# Designing a minibinder against a HicB-like antitoxin

The starting design was a 68-residue minibinder that laid two helices against its target, a bacterial protein containing a HicB-like antitoxin domain.

Target sequence: MTNYLYPAIFTLESNGSYFVKFPDIEGCYTQGDNLHDAYEMAQDVLCLRLYDLEESKEIIPSPSSPDSIKPEHGSFVTLISADTLEYRKFNDNKAIKKTLTIPQWLNIMAEREGINFSQVLQSALKDQLGIQ

Starting binder: SKELEEVFLNFKIAVSFLSKFIKMVKERLEKEGKGIEGATEEDKKFYQRRKNLAVASLEIFLRFLAAQ

A model of the two together, with the target as the first chain:
Amino acid sequence: MTNYLYPAIFTLESNGSYFVKFPDIEGCYTQGDNLHDAYEMAQDVLCLRLYDLEESKEIIPSPSSPDSIKPEHGSFVTLISADTLEYRKFNDNKAIKKTLTIPQWLNIMAEREGINFSQVLQSALKDQLGIQ
Amino acid sequence: SKELEEVFLNFKIAVSFLSKFIKMVKERLEKEGKGIEGATEEDKKFYQRRKNLAVASLEIFLRFLAAQ
């Protein structure tokens, strides 16, 4: 599971910045200079902590319903999404071997042309996934 | 102090991921024969976001430490 949705508590601070807390993930806080920045920082910190839990194979806490969270005066609750696959794209560069079979005639032609099978496969996969 | 440890962990993870991202971008650019000026706009945006997250994580840790 790589796509997540968790409630976060945003608190407006006296200097106009926002403090962000994820009640379901212990110690998961961030802050932003303004509301837009804080929203982006919330997505980043959530994704970072969930990715770390995935890699550590630790239990990922279940998200609370936003209705169950009663923020104090001056705070509000919103839902924050995170997709840890986007994070892996930039942080997980480990190569994996894949055993494949192709028709013999195609293999002979490709080898004669000096084609790099790994590079062609990676380019084709990225094209199909809509990523670069 | 368990909460303080978790908040510090937040900072450590953020720094680790920033370092990995920088290494990945540098290795890609070297294979392409480019210097840092060849970084894409997407690379620069992700770098800035990762840096900002590490800084925010440190600042929050220091807030919690000062409150002890």

The binder's Ile13, Phe17 and Leu53 gathered around Leu48 on a target helix. To one side, binder Asn10 and Ile60 met the target strand containing Tyr29. To the other, binder Phe21, Met24 and Phe46 covered target Phe90. All structures and binding effects here were computed rather than measured, and may be mistaken.

## Round 1

On binder helix 2, Phe46 was changed to His and Leu53 to Trp. Phe46 had touched target Phe90, and Leu53 target Met41, Asp44, Val45 and Leu48. Predicted binding deteriorated sharply versus the starting design.

His46 stayed against target Phe90, while Trp53 kept only Val45 and Leu48. The polar histidine may have covered Phe90 poorly, or the larger indole may not have suited this pose.

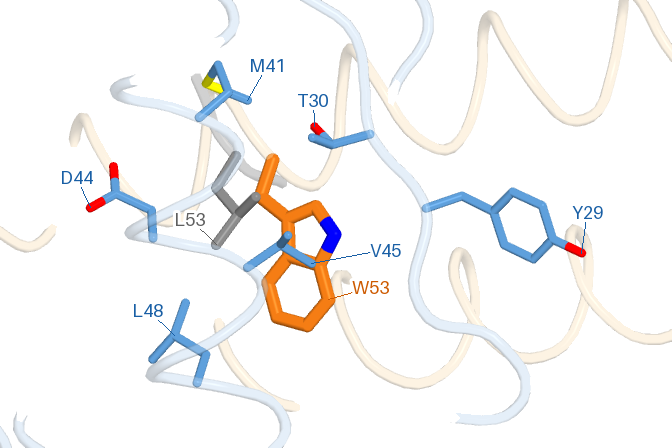
Leu53 to Trp, with the old side chain gray, the new one orange, and target residues including Val45 and Leu48 blue. Here and below, any dashes link polar atoms that lie close in one sampled model; the text goes by what most predictions agree on, which may be fewer bonds.

## Round 2

On binder helix 1, Phe17 went to Ile and Lys26 to Glu. Phe17 had rested on target Leu48, Tyr51 and Tyr87, while Lys26 had no regular partner. The variant brought no real predicted gain or loss and was set aside.

Ile17 retained only target Tyr87, suggesting that the ring's other contacts were dispensable.

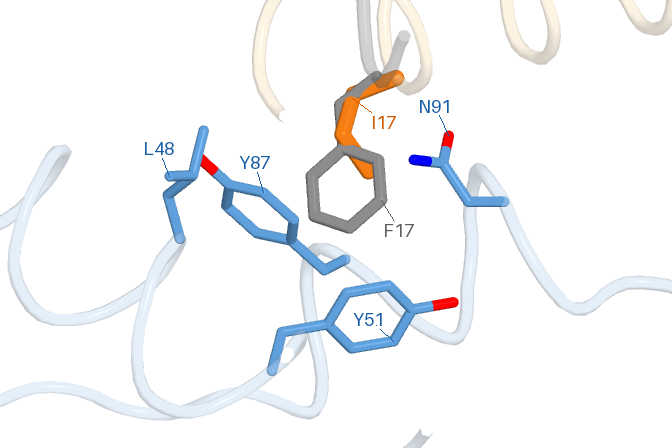
Phe17 to Ile beside target Leu48, Tyr51 and Tyr87.

## Round 3

Binder Ile13, against target Leu48, Arg49 and Asp52, became Tyr. Binder Ile60, against target Phe19, Tyr29, Thr30 and Gln31, became Trp. Built into the starting design, the pair greatly loosened modelled binding.

No reliable placement emerged. Either aromatic side chain may have been too bulky for its site.

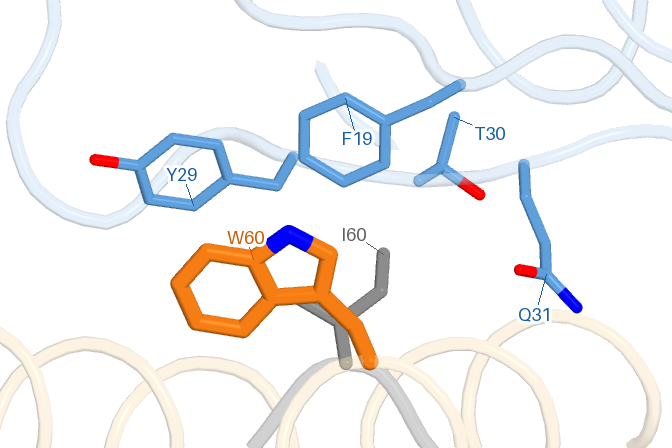
Ile60 to Trp with target Phe19, Tyr29, Thr30 and Gln31.

## Round 4

Binder helix 1 received Glu6 to Asp, Phe17 to Trp and Met24 to Lys. Glu6 had sat against like-charged target Glu26, Phe17 against target Leu48, Tyr51 and Tyr87, and Met24 against target Phe90. With these changes, the binder was expected to bind far better, and all three were carried forward.

Trp17 added contact with target Cys47 and a hydrogen bond to Tyr87, and Lys24 hydrogen-bonded to the backbone of target Phe90. Asp6 touched target Gly27, though still near Glu26. The new hydrogen-bond donors may have helped, but no change was tested alone.

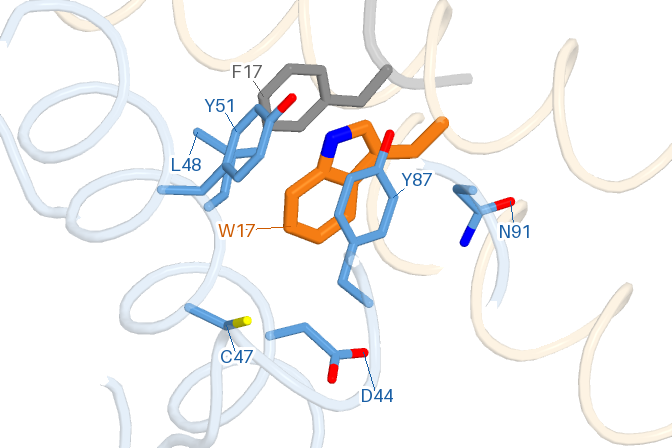
Phe17 to Trp among target Cys47, Leu48, Tyr51 and Tyr87.

## Round 5

The binder changes were Asp6 to Thr, Arg49 to Tyr and Ala56 to Val. Asp6 had touched target Gly27, Arg49 had salt-bridged to target Glu40 and Asp44, and Ala56 had met target Met41. Relative to the best design so far, predicted affinity fell.

Thr6 and Val56 gained neighbors, but Tyr49 only grazed the two acids. Losing a positive charge beside them plausibly outweighed the added packing.

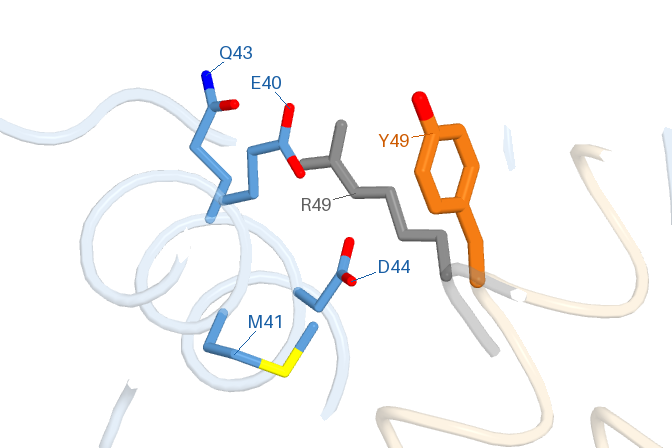
Binder Arg49 to Tyr near target Glu40 and Asp44.

## Round 6

Binder Ala14 went to Ile, Asn52 to Ala and Ile60 to Asn. They had lain, respectively, near target Leu48, on Met41, and across Phe19 and the Tyr29 strand. Computed binding deteriorated versus the best design so far.

Ile14 and Ala52 kept the same neighbors, whereas Asn60 lost target Thr30 and Gln31. A polar amide probably covered that strand less well than isoleucine.

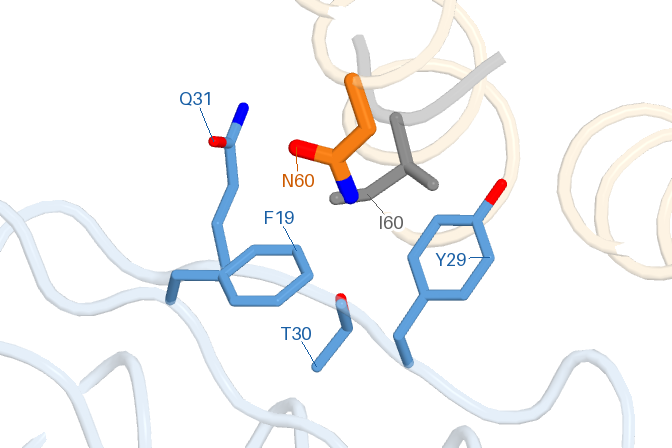
Ile60 to Asn with target Phe19, Tyr29, Thr30 and Gln31.

## Round 7

Binder Trp17, against target Cys47, Leu48, Tyr51 and Tyr87, became Ile. Binder Leu53, against target Met41, Asp44 and Val45, became Trp. This variant was predicted to bind better and became the best design so far.

The pose shifted. Ile17 met target Asp52, while Trp53 lay on target Val45, Leu48 and Arg49 and hydrogen-bonded to the Tyr29 backbone. Binder Asp6 gained hydrogen bonds to target Gly27 and Tyr29. Since Trp53 had been part of a loss in round 1, it may have needed the smaller residue at 17, the retained Phe46 or the other inherited changes.

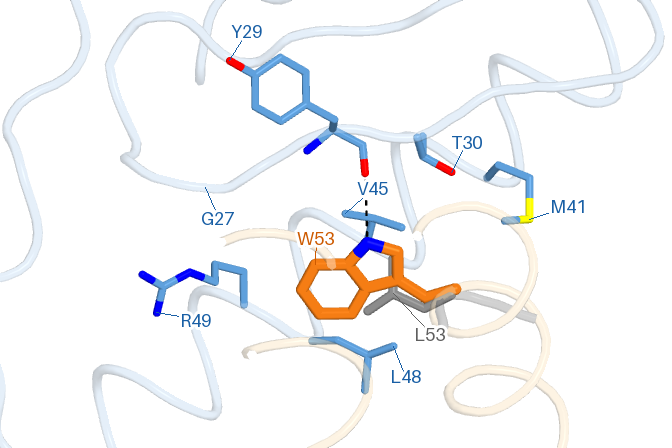
Leu53 to Trp near target Tyr29, Val45, Leu48 and Arg49, with the old binder laid onto the new pose.

## Round 8

Binder Phe21 went to Met, Phe46 to Tyr and Ala56 to Ser. Both rings had touched target Phe90, and Ala56 had skimmed target Thr30, Gln31 and Met41. Introduced together, the changes greatly loosened predicted binding.

Tyr46 hydrogen-bonded to target Tyr87, Met21 found no lasting partner, and Ser56 remained peripheral. Neither former phenylalanine position now covered target Phe90, a likely cost.

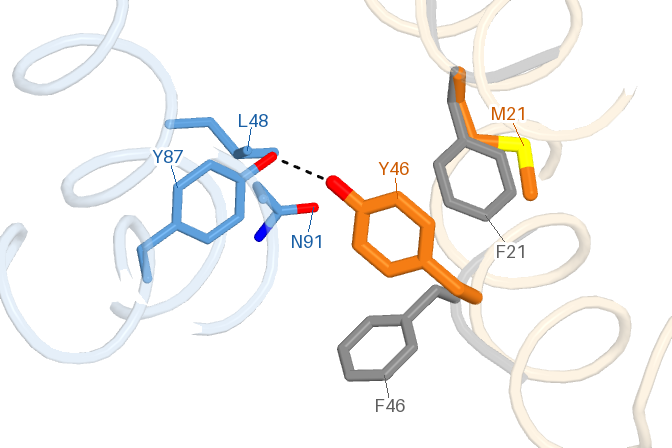
Phe46 to Tyr and Phe21 to Met with target Leu48, Tyr87 and Asn91, the old binder overlaid on the new pose.

## Round 9

The binder received Asp6 to Tyr, Asn10 to His and Trp53 to Glu. Each old residue had hydrogen-bonded to target Tyr29. With these in place, the binder was expected to bind far worse.

The pose moved and those bonds disappeared. Glu53 sat near target Asp44, probably adding repulsion where the indole had supplied nonpolar packing.

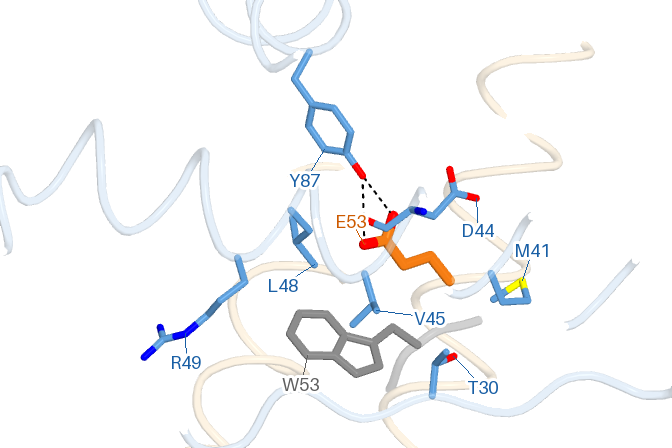
Trp53 to Glu near target Asp44, Val45 and Leu48.

## Round 10

Binder Ile13, on target Arg49, became Phe, and binder Arg50, on target Leu48 and Tyr87, became Gly. Predicted affinity stayed about level, and the changes were not kept.

Phe13 also reached target Gly27, while Gly50 hardly met the target. Either Arg50 contributed little or gains elsewhere offset its removal.

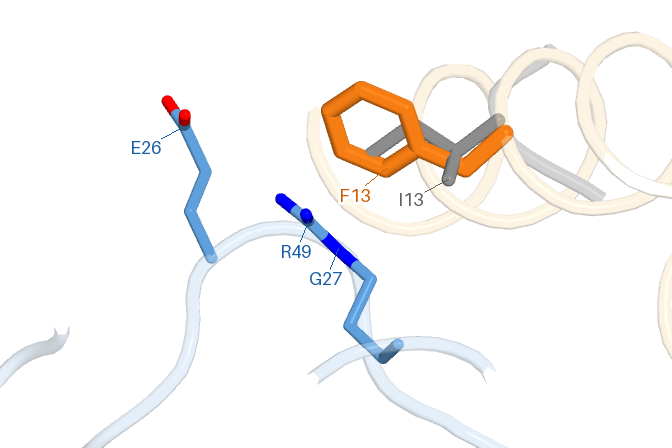
Ile13 to Phe beside target Glu26, Gly27 and Arg49.

## Round 11

Binder Asp6 went to Glu, Val7 to Thr and Ala56 to Ser. Asp6 had bonded to target Gly27 and Tyr29, Val7 had touched that tyrosine, and Ala56 had brushed its strand. Modelled binding deteriorated steeply versus the best design so far.

Glu6 gained a salt bridge to target Lys21 but lost the Gly27 backbone bond. Thr7 left target Tyr29, and Ser56 added nothing. The fit here may depend on a short acid with a nonpolar neighbor.

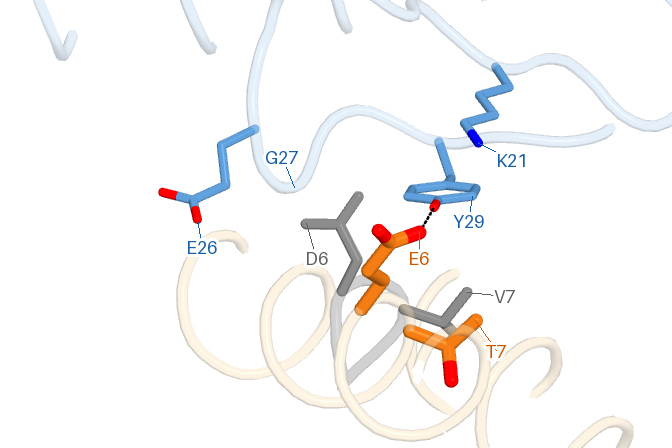
Asp6 to Glu and Val7 to Thr near target Lys21, Gly27 and Tyr29.

## Round 12

Binder Arg50, on target Leu48 and Tyr87, and binder Phe64, on target Phe19, both became Leu. The variant was predicted to bind far worse and was dropped.

Its position on the target was uncertain. Glycine had been tolerated at 50, which cast suspicion on losing the Phe64 ring, though leucine at 50 could have brought its own problems.

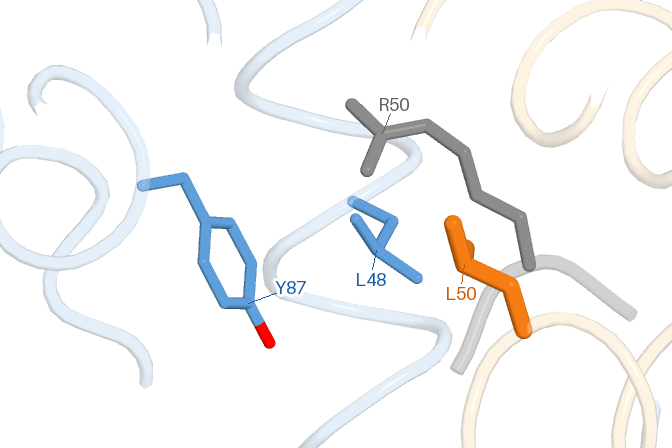
Arg50 to Leu with target Leu48 and Tyr87.

## Round 13

Binder Lys45, salt-bridged to target Glu86, became Asn, and Ala56, lightly touching target Thr30, Gln31 and Met41, became Gln. Built into the best design so far, the pair greatly weakened computed binding.

Gln56 hydrogen-bonded to target Thr30 and Gln31, but Asn45 lost contact. The new bonds apparently did not repay the lost charge pair or the added bulk at 56.

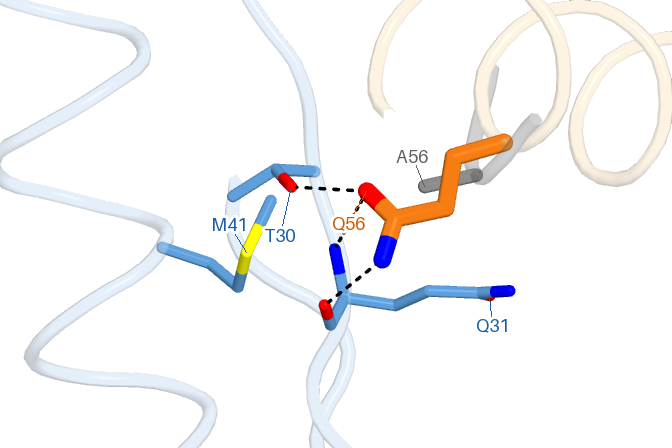
Ala56 to Gln beside target Thr30, Gln31 and Met41.

## Round 14

Binder Asp6 went to Glu, Ser16 to Asn and Glu59 to Gln. Asp6 had bonded to target Gly27 and Tyr29, and Glu59 to target Gln31, while Ser16 had no consistent partner. With these changes, much poorer binding was expected.

Positions 16 and 59 behaved as before. Glu6 again lost the bond to target Gly27, this time approaching negatively charged Glu26, which suggested that its extra length was unhelpful.

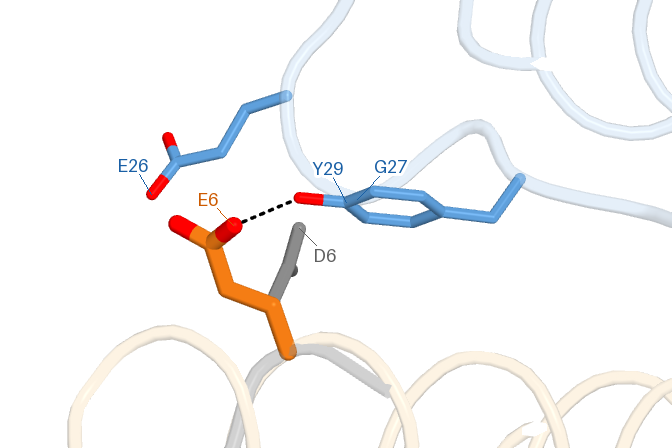
Asp6 to Glu near target Glu26, Gly27 and Tyr29, with the old binder laid onto the new pose.

## Round 15

Binder Lys24, now just reaching target Asn91, became Tyr, and Ile60, on target Phe19 and the Tyr29 strand, became Arg. Predicted affinity fell far below that of the best design so far.

No dependable complex was obtained. A long, charged side chain plausibly suited the aromatic surface under position 60 poorly.

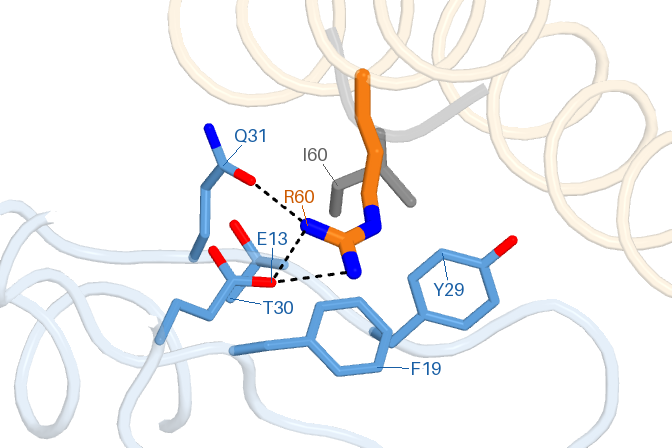
Ile60 to Arg with target Glu13, Phe19 and Tyr29.

## Round 16

Binder Asp43, at the edge of target Phe90, went to Leu, and Asn52, on target Met41, went to Ile. Predicted binding deteriorated greatly.

Leu43 settled against target Phe90 and Ile52 stayed on Met41, so local contacts did not explain the result. Binder Lys45 and Arg49 both lost salt bridges to target Glu86, a possible indirect cause.

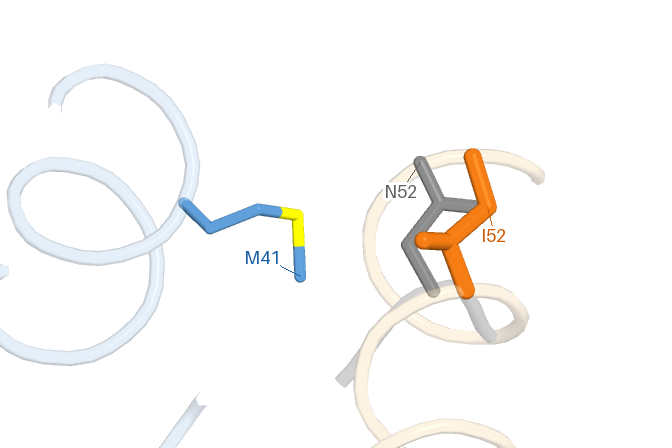
Asn52 to Ile beside target Met41.

## Round 17

Binder Asn10 went to Ser, Phe46 to Lys and Trp53 to Phe. Asn10 and Trp53 had bonded to the target's Tyr29 backbone, and Phe46 had lain on target Glu86, Tyr87 and Phe90. The variant was modelled to bind far worse and was discarded.

It could not be placed with confidence. Phenylalanine lacks the indole NH, serine has less reach than asparagine, and lysine has no ring, so each change could have contributed.

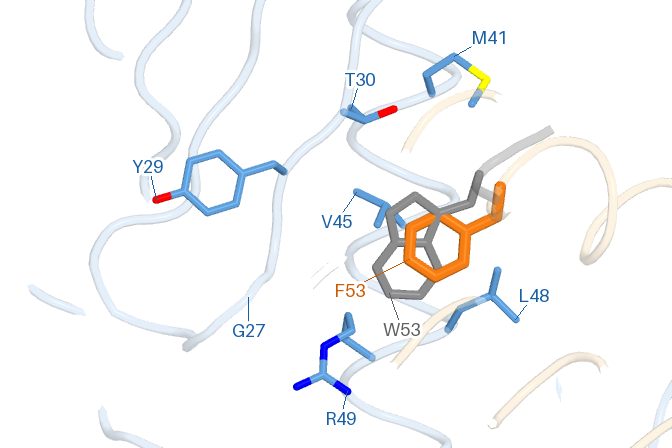
Trp53 to Phe with target Tyr29, Val45, Leu48 and Arg49.

## What this target wants from a binder

The best design came from round 7. It carried Glu6 to Asp, Phe17 to Ile, Met24 to Lys and Leu53 to Trp, and was predicted to bind far better than the start, with a confidently modelled interface.

Final binder: SKELEDVFLNFKIAVSILSKFIKKVKERLEKEGKGIEGATEEDKKFYQRRKNWAVASLEIFLRFLAAQ

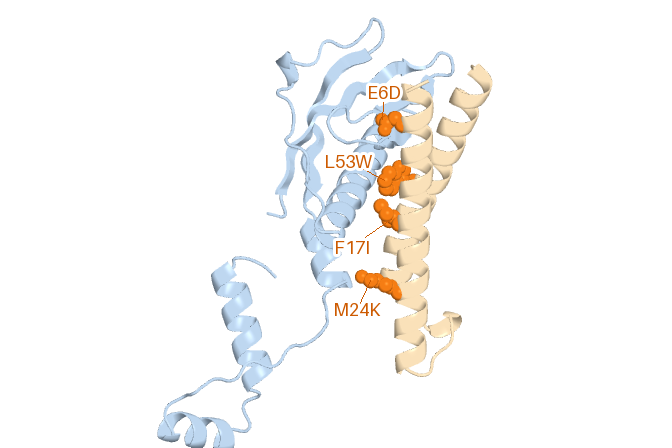
The final complex, with the target pale blue, the binder pale orange and side chains that differ from the start as orange spheres.

The predictions favored hydrogen bonds around target Gly27 and Tyr29, supplied by a short acid at binder position 6, an amide at 10 and tryptophan at 53. That tryptophan also covered target Val45 and Leu48, and was favored when it arrived with Ile17. On either side, the preferred design placed nonpolar Ile60 and Phe64 on target Phe19, aromatic Phe21 and Phe46 on target Phe90, and its basic Lys45 and Arg49 beside target Glu86.

The predictions disfavored designs that lengthened binder Asp6, enlarged Ala56, put an acid at 53, replaced Phe46, made position 60 polar or bulky, or broke the salt bridges to target Glu86. Because changes always came in groups, these preferences are inferences about individual positions.